The binder covered an exposed strand edge and the greasy face of a neighbouring helix on the Peptidase S24/S26A/S26B/S26C domain-containing protein from Ethanoligenens harbinense. It was a nanobody, numbered here sequentially along its chain. All structures and binding effects below were computed, not observed.

Target: MDKKTVYTSLDNLSPIFLTMLSKKVDILLGITGTSMLPMLKPGRDQVELTNCRQWKFGIGDIPLYRRTNGQYVLHRIVRMDRSGYDLCGDHQIRVEKEVPRGNMLAVVKRFRRKGKWHSCGESGYQVYWHLWIFLSSFRRLVYRACRR

Starting nanobody: QVQLQESGGGLVQAGGSLTLSCAVSGLTDRLVSMGWFRQAPGKEREFVAAIIREDGSTYYTDSVKGRFTISRDNAKNTVFLQMNSLKPEDTAVYYCAATTKLLILVMFPPDNWDYWGQGTQVTVSS

## Round 1

The first changes were p.Asp55Asn in CDR2, which lay against target Ile16, and p.Asp111Glu in CDR3, which formed a salt bridge with target Arg112. The predicted verdict was neutral, so the starting design remained the baseline. Both contacts survived these conservative swaps, and the longer glutamate also leaned on Arg112.

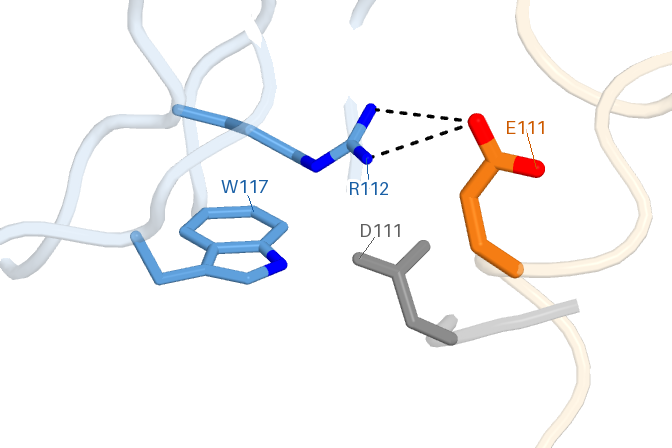
The p.Asp111Glu change near target Arg112 and Trp117, with the old side chain gray, the new one orange and target residues blue. Each close-up shows one of several predicted models, with close polar atoms joined by dashes; the discussion ignores those that don't recur across predictions.

## Round 2

Here p.Asp111Glu came with p.Glu54Ile in CDR2, where the glutamate touched target Ile16 and Met20 and paired with Lys23. The substitutions reduced predicted affinity and were dropped. Ile54 kept the hydrophobic contacts but could not pair with Lys23, the likely cost, since Glu111 had been tolerated before.

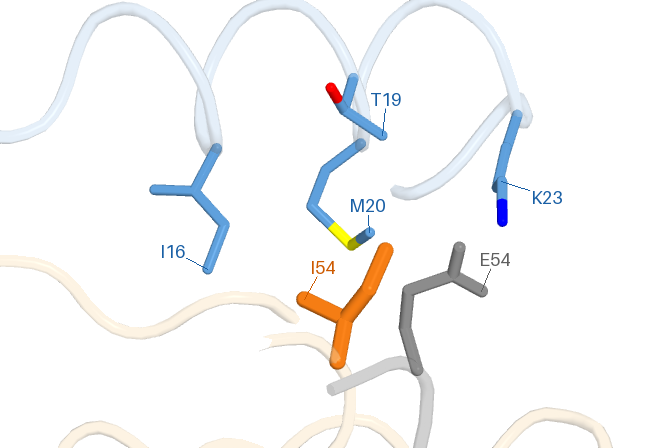
The p.Glu54Ile change beside target Ile16, Thr19, Met20 and Lys23.

## Round 3

CDR3 took p.Val106His, p.Phe108Trp, p.Pro109Gly and p.Asn112Phe. Val106 and Asn112 both touched target Leu28 and Gln46, Asn112 hydrogen-bonding to the latter; Pro109 grazed Arg112, and Phe108 had no stable partner. In modelled binding, the variant was far inferior to the baseline. Phe112 reached target Arg112 and Trp117, but the hydrogen bond vanished and His106 lost contact. The added aromatic surface apparently could not compensate.

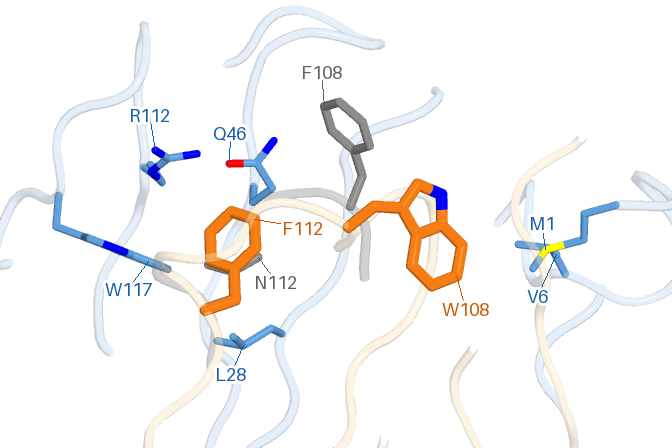
The p.Asn112Phe and p.Phe108Trp changes with target Leu28, Gln46, Arg112 and Trp117.

## Round 4

Next, p.Asn112Lys replaced that same hydrogen-bonding asparagine, and p.Lys101Met replaced a CDR3 lysine lying on target Asp26 and Leu28, near the like-charged Arg110. Predicted binding trailed the baseline badly. Met101 added contacts with target Ile27 and Glu48, while Lys112 bridged to Glu48 but no longer bonded to Gln46. It also sat near Arg110, so the repulsion may simply have moved.

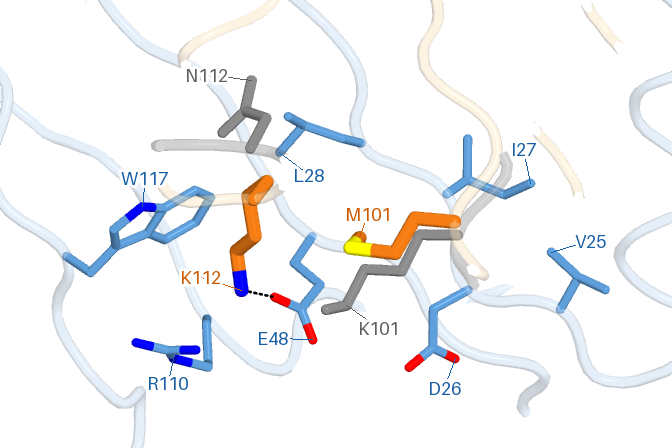
The p.Lys101Met and p.Asn112Lys changes among target Asp26, Leu28, Glu48 and Arg110.

## Round 5

This round combined p.Val32Leu in CDR1, which touched target Val25, with p.Leu102Met, p.Ile104Val and p.Phe108Trp. Leu102 and Ile104 paired their backbones with the target strand and put their side chains against Phe17, Ile27 and hydrophobic neighbours. The computed verdict was a loss. The backbone bonds held, but the pose shifted, both positions lost Phe17, and Val104 also lost Leu13 and Ile27. Valine probably underfilled the site.

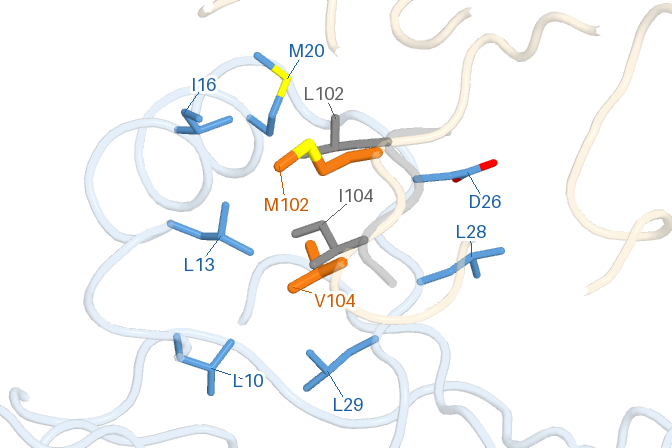
The p.Leu102Met and p.Ile104Val changes with target Leu13, Ile16, Met20 and Leu29.

## Round 6

The changes were p.Glu54Thr, p.Tyr59Arg, p.Leu102Thr and p.Asp111Ser. They replaced both salt-bridging acids, an unengaged CDR2 tyrosine, and the leucine set among target Ile16, Phe17, Met20 and Ile27. Predicted affinity fell sharply, and the variant could not be placed reliably. A small polar threonine would suit that greasy hollow poorly, although the lost charges may have mattered too.

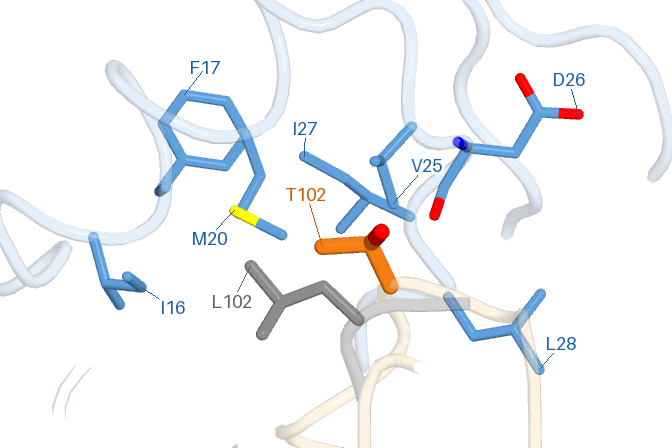
The p.Leu102Thr change, overlaid on the baseline pose, near target Ile16, Phe17, Met20 and Ile27.

## Round 7

Then came p.Lys101Ile, over target Asp26 and Leu28, and p.Ile104Leu, against Leu13, Phe17, Ile27 and Leu29. The model ranked this binder below the baseline. Leu104 kept every partner and Ile101 added Ile27 and Glu48, while binder Asn112 switched its hydrogen bond from target Gln46 to Arg112. These contacts offered no clear explanation.

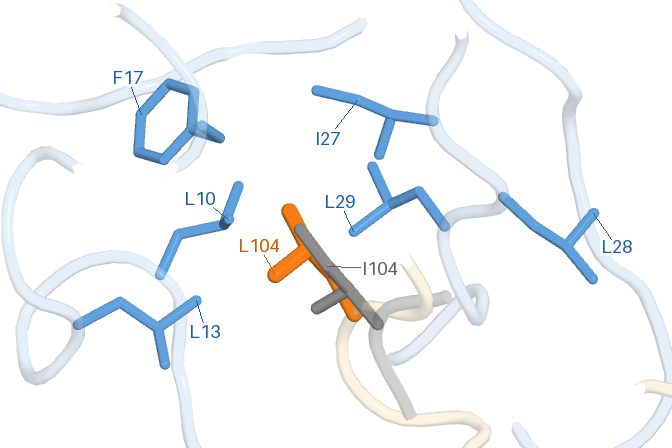
The p.Ile104Leu change among target Leu13, Phe17, Ile27 and Leu29.

## Round 8

Two residues resting on target Leu28 were enlarged, by p.Lys101Trp and p.Val106Leu. Computed binding fell far short of the baseline, with no dependable pose. Extra bulk at either position may have crowded the strand pairing between them.

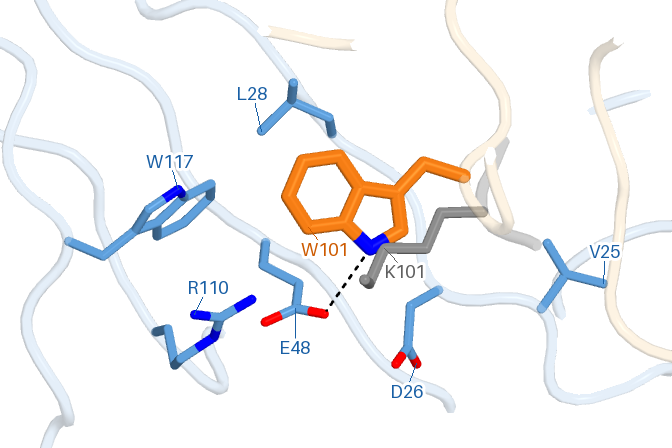
The p.Lys101Trp change near target Asp26, Leu28, Glu48 and Arg110.

## Round 9

Both p.Glu54Ile and p.Asp111Glu returned, at the partners of target Lys23 and Arg112, joined in CDR3 by p.Thr99Pro and p.Leu105Gly. Thr99 had no lasting contact, and Leu105 only brushed target Gly30 and Thr32. The predicted verdict was a gain, and all four entered the baseline.

Ile54 lay on target Ile16, Thr19 and Met20, and binder Lys101 reached Glu48, though Ile104 lost Phe17. Since the first two changes had lost on their own, Pro99, Gly105 or both evidently made the difference. Neither touched the target appreciably, so I suspect loop shape: proline restricts the backbone, and glycine permits tight turns.

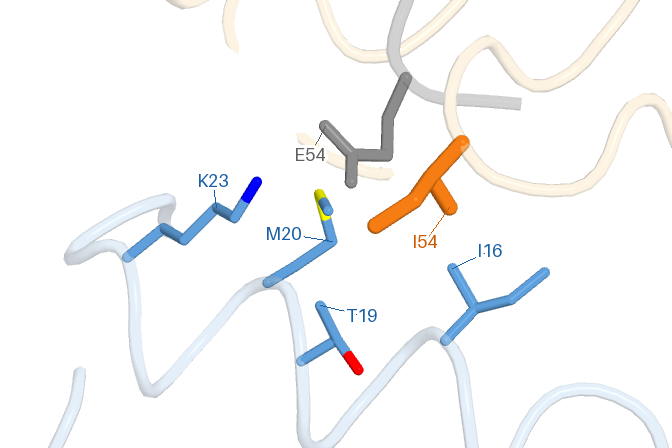
The p.Glu54Ile change with target Ile16, Thr19, Met20 and Lys23.

## Round 10

The changes p.Lys101Pro and p.Leu103Arg flanked Leu102, and both old side chains touched target Leu28. They greatly reduced predicted affinity and left no trustworthy pose. Proline could distort the pairing segment, and arginine would bring charge to a hydrophobic contact.

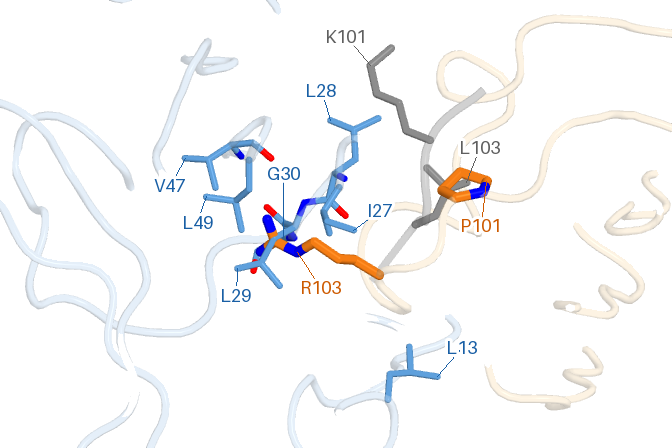
The p.Lys101Pro and p.Leu103Arg changes, overlaid on the baseline pose, near target Ile27, Leu28 and Leu29.

## Round 11

This variant carried p.Tyr59Leu, p.Leu103Val, p.Gly105Pro and p.Phe108Leu. Leu103 rested on target Leu28, while the others met its N-terminal segment, Phe108 at Lys4 and Thr5, the rest only lightly. Modelled binding was far inferior, and the placement uncertain. Proline directly after the paired Ile104 might have forced an unsuitable backbone, but no change was isolated.

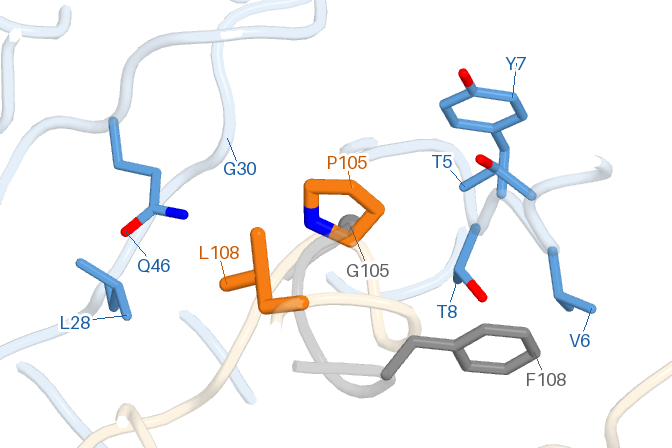
The p.Phe108Leu and p.Gly105Pro changes with target Thr5, Val6, Tyr7 and Gly30.

## Round 12

Neither p.Ser33Gly in CDR1 nor p.Pro109Thr in CDR3 replaced a residue in regular contact with the target. Predicted binding surpassed the baseline, and both were kept. Thr109 merely grazed target Arg112, Glu111 lost its salt bridge to it, and Val32 left Met20. The contacts did not account for the gain; the loops may have settled more comfortably.

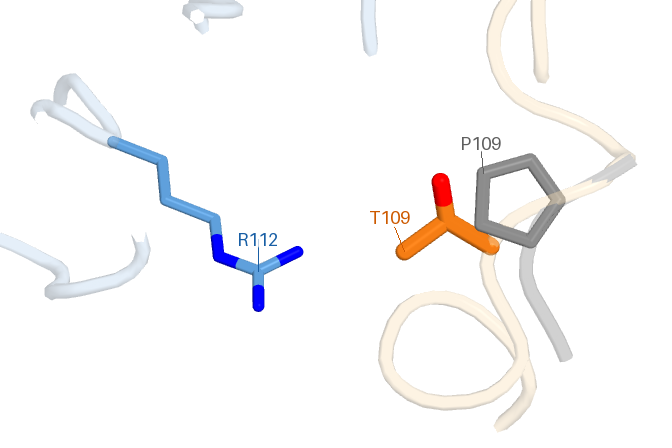
The p.Pro109Thr change near target Arg112.

## Round 13

Next were p.Tyr59His, where the tyrosine skimmed target Leu13, and p.Gly105Asn, where the glycine now had no stable contact. The computed verdict was a loss. Asn105 touched target Thr32 and bonded to the Gly30 backbone, but the pose shifted and Asn112 again traded Gln46 for Arg112. The new bond may have cost a better overall fit.

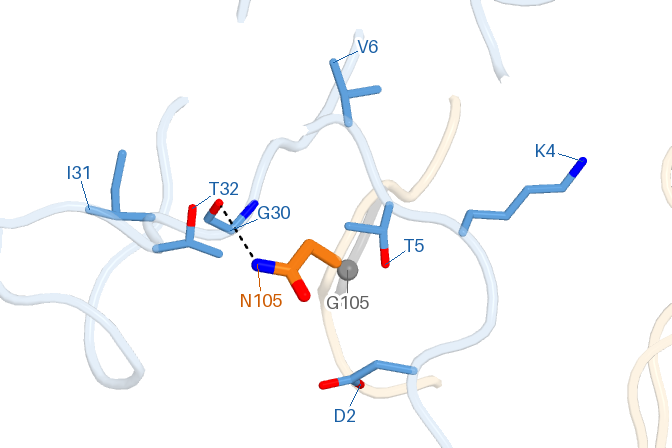
The p.Gly105Asn change near target Gly30, Ile31 and Thr32.

## Round 14

Here p.Asp55Asn, against target Ile16, was paired with p.Phe108His, at a position by then out of contact. The substitutions enhanced predicted affinity and joined the baseline. Asn55 stayed on Ile16 and His108 found no partner, so contacts gave no explanation. Asn55 had been part of a neutral pair in round 1, which hints at His108 or the altered background.

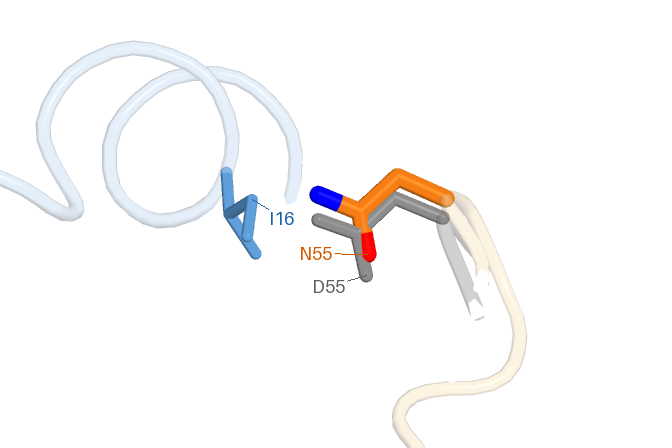
The p.Asp55Asn change beside target Ile16.

## Round 15

The change p.Lys101Asp reversed the charge beside target Asp26, Glu48 and Arg110, and p.Ile104Tyr replaced the side chain nestled among Leu10, Leu13, Ile27 and Leu29. The variant was predicted to be far inferior, with no convincing pose. Aspartate would face two acids, and tyrosine was probably too large and polar for that aliphatic pocket.

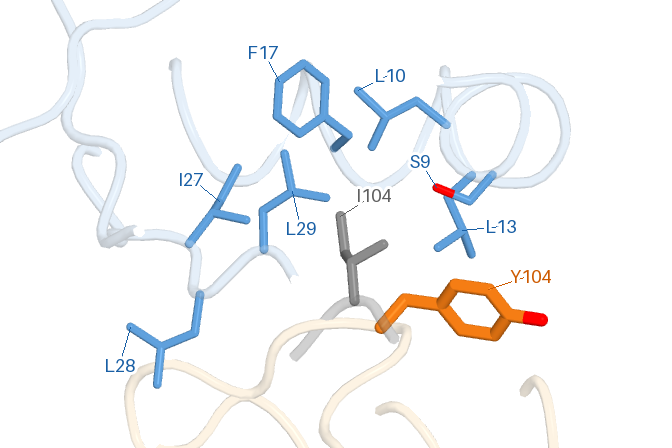
The p.Lys101Asp and p.Ile104Tyr variant overlaid on the baseline pose, showing position 104 near target Leu10, Leu13, Ile27 and Leu29.

## The resulting design

The best design came from round 14, with a confidently modelled interface and far better predicted binding than the start. It carried p.Ser33Gly, p.Glu54Ile, p.Asp55Asn, p.Thr99Pro, p.Leu105Gly, p.Phe108His, p.Pro109Thr and p.Asp111Glu.

Final nanobody: QVQLQESGGGLVQAGGSLTLSCAVSGLTDRLVGMGWFRQAPGKEREFVAAIIRINGSTYYTDSVKGRFTISRDNAKNTVFLQMNSLKPEDTAVYYCAAPTKLLIGVMHTPENWDYWGQGTQVTVSS

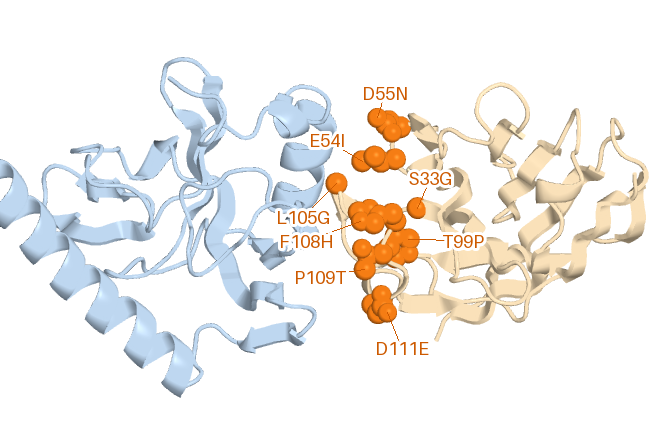
The final complex, with the target pale blue, the binder pale orange and the changed side chains as orange spheres.

## What this target wants

The predictions favored a CDR3 that pairs with the target backbone at Asp26, Leu28 and Gly30, anchored by aliphatic side chains: Leu102 against the Ile16, Phe17 and Met20 patch, and Ile104 among Leu10, Leu13, Ile27 and Leu29. They also favored keeping Lys101 near the target's acids, Leu103 and Val106 on Leu28, and Asn112 bonded to Gln46. Every variant altering one of these six lost, though always with other changes present. In CDR2, Ile54 and Asn55 covered the helix, with isoleucine succeeding only alongside changes to CDR3.

The models argued against extra bulk, new charge or proline within the pairing segment, and against small or polar anchors. Added contacts alone were a poor guide, and the original salt bridges proved dispensable. Each predicted gain left the core intact and included changes at positions that scarcely touched the target.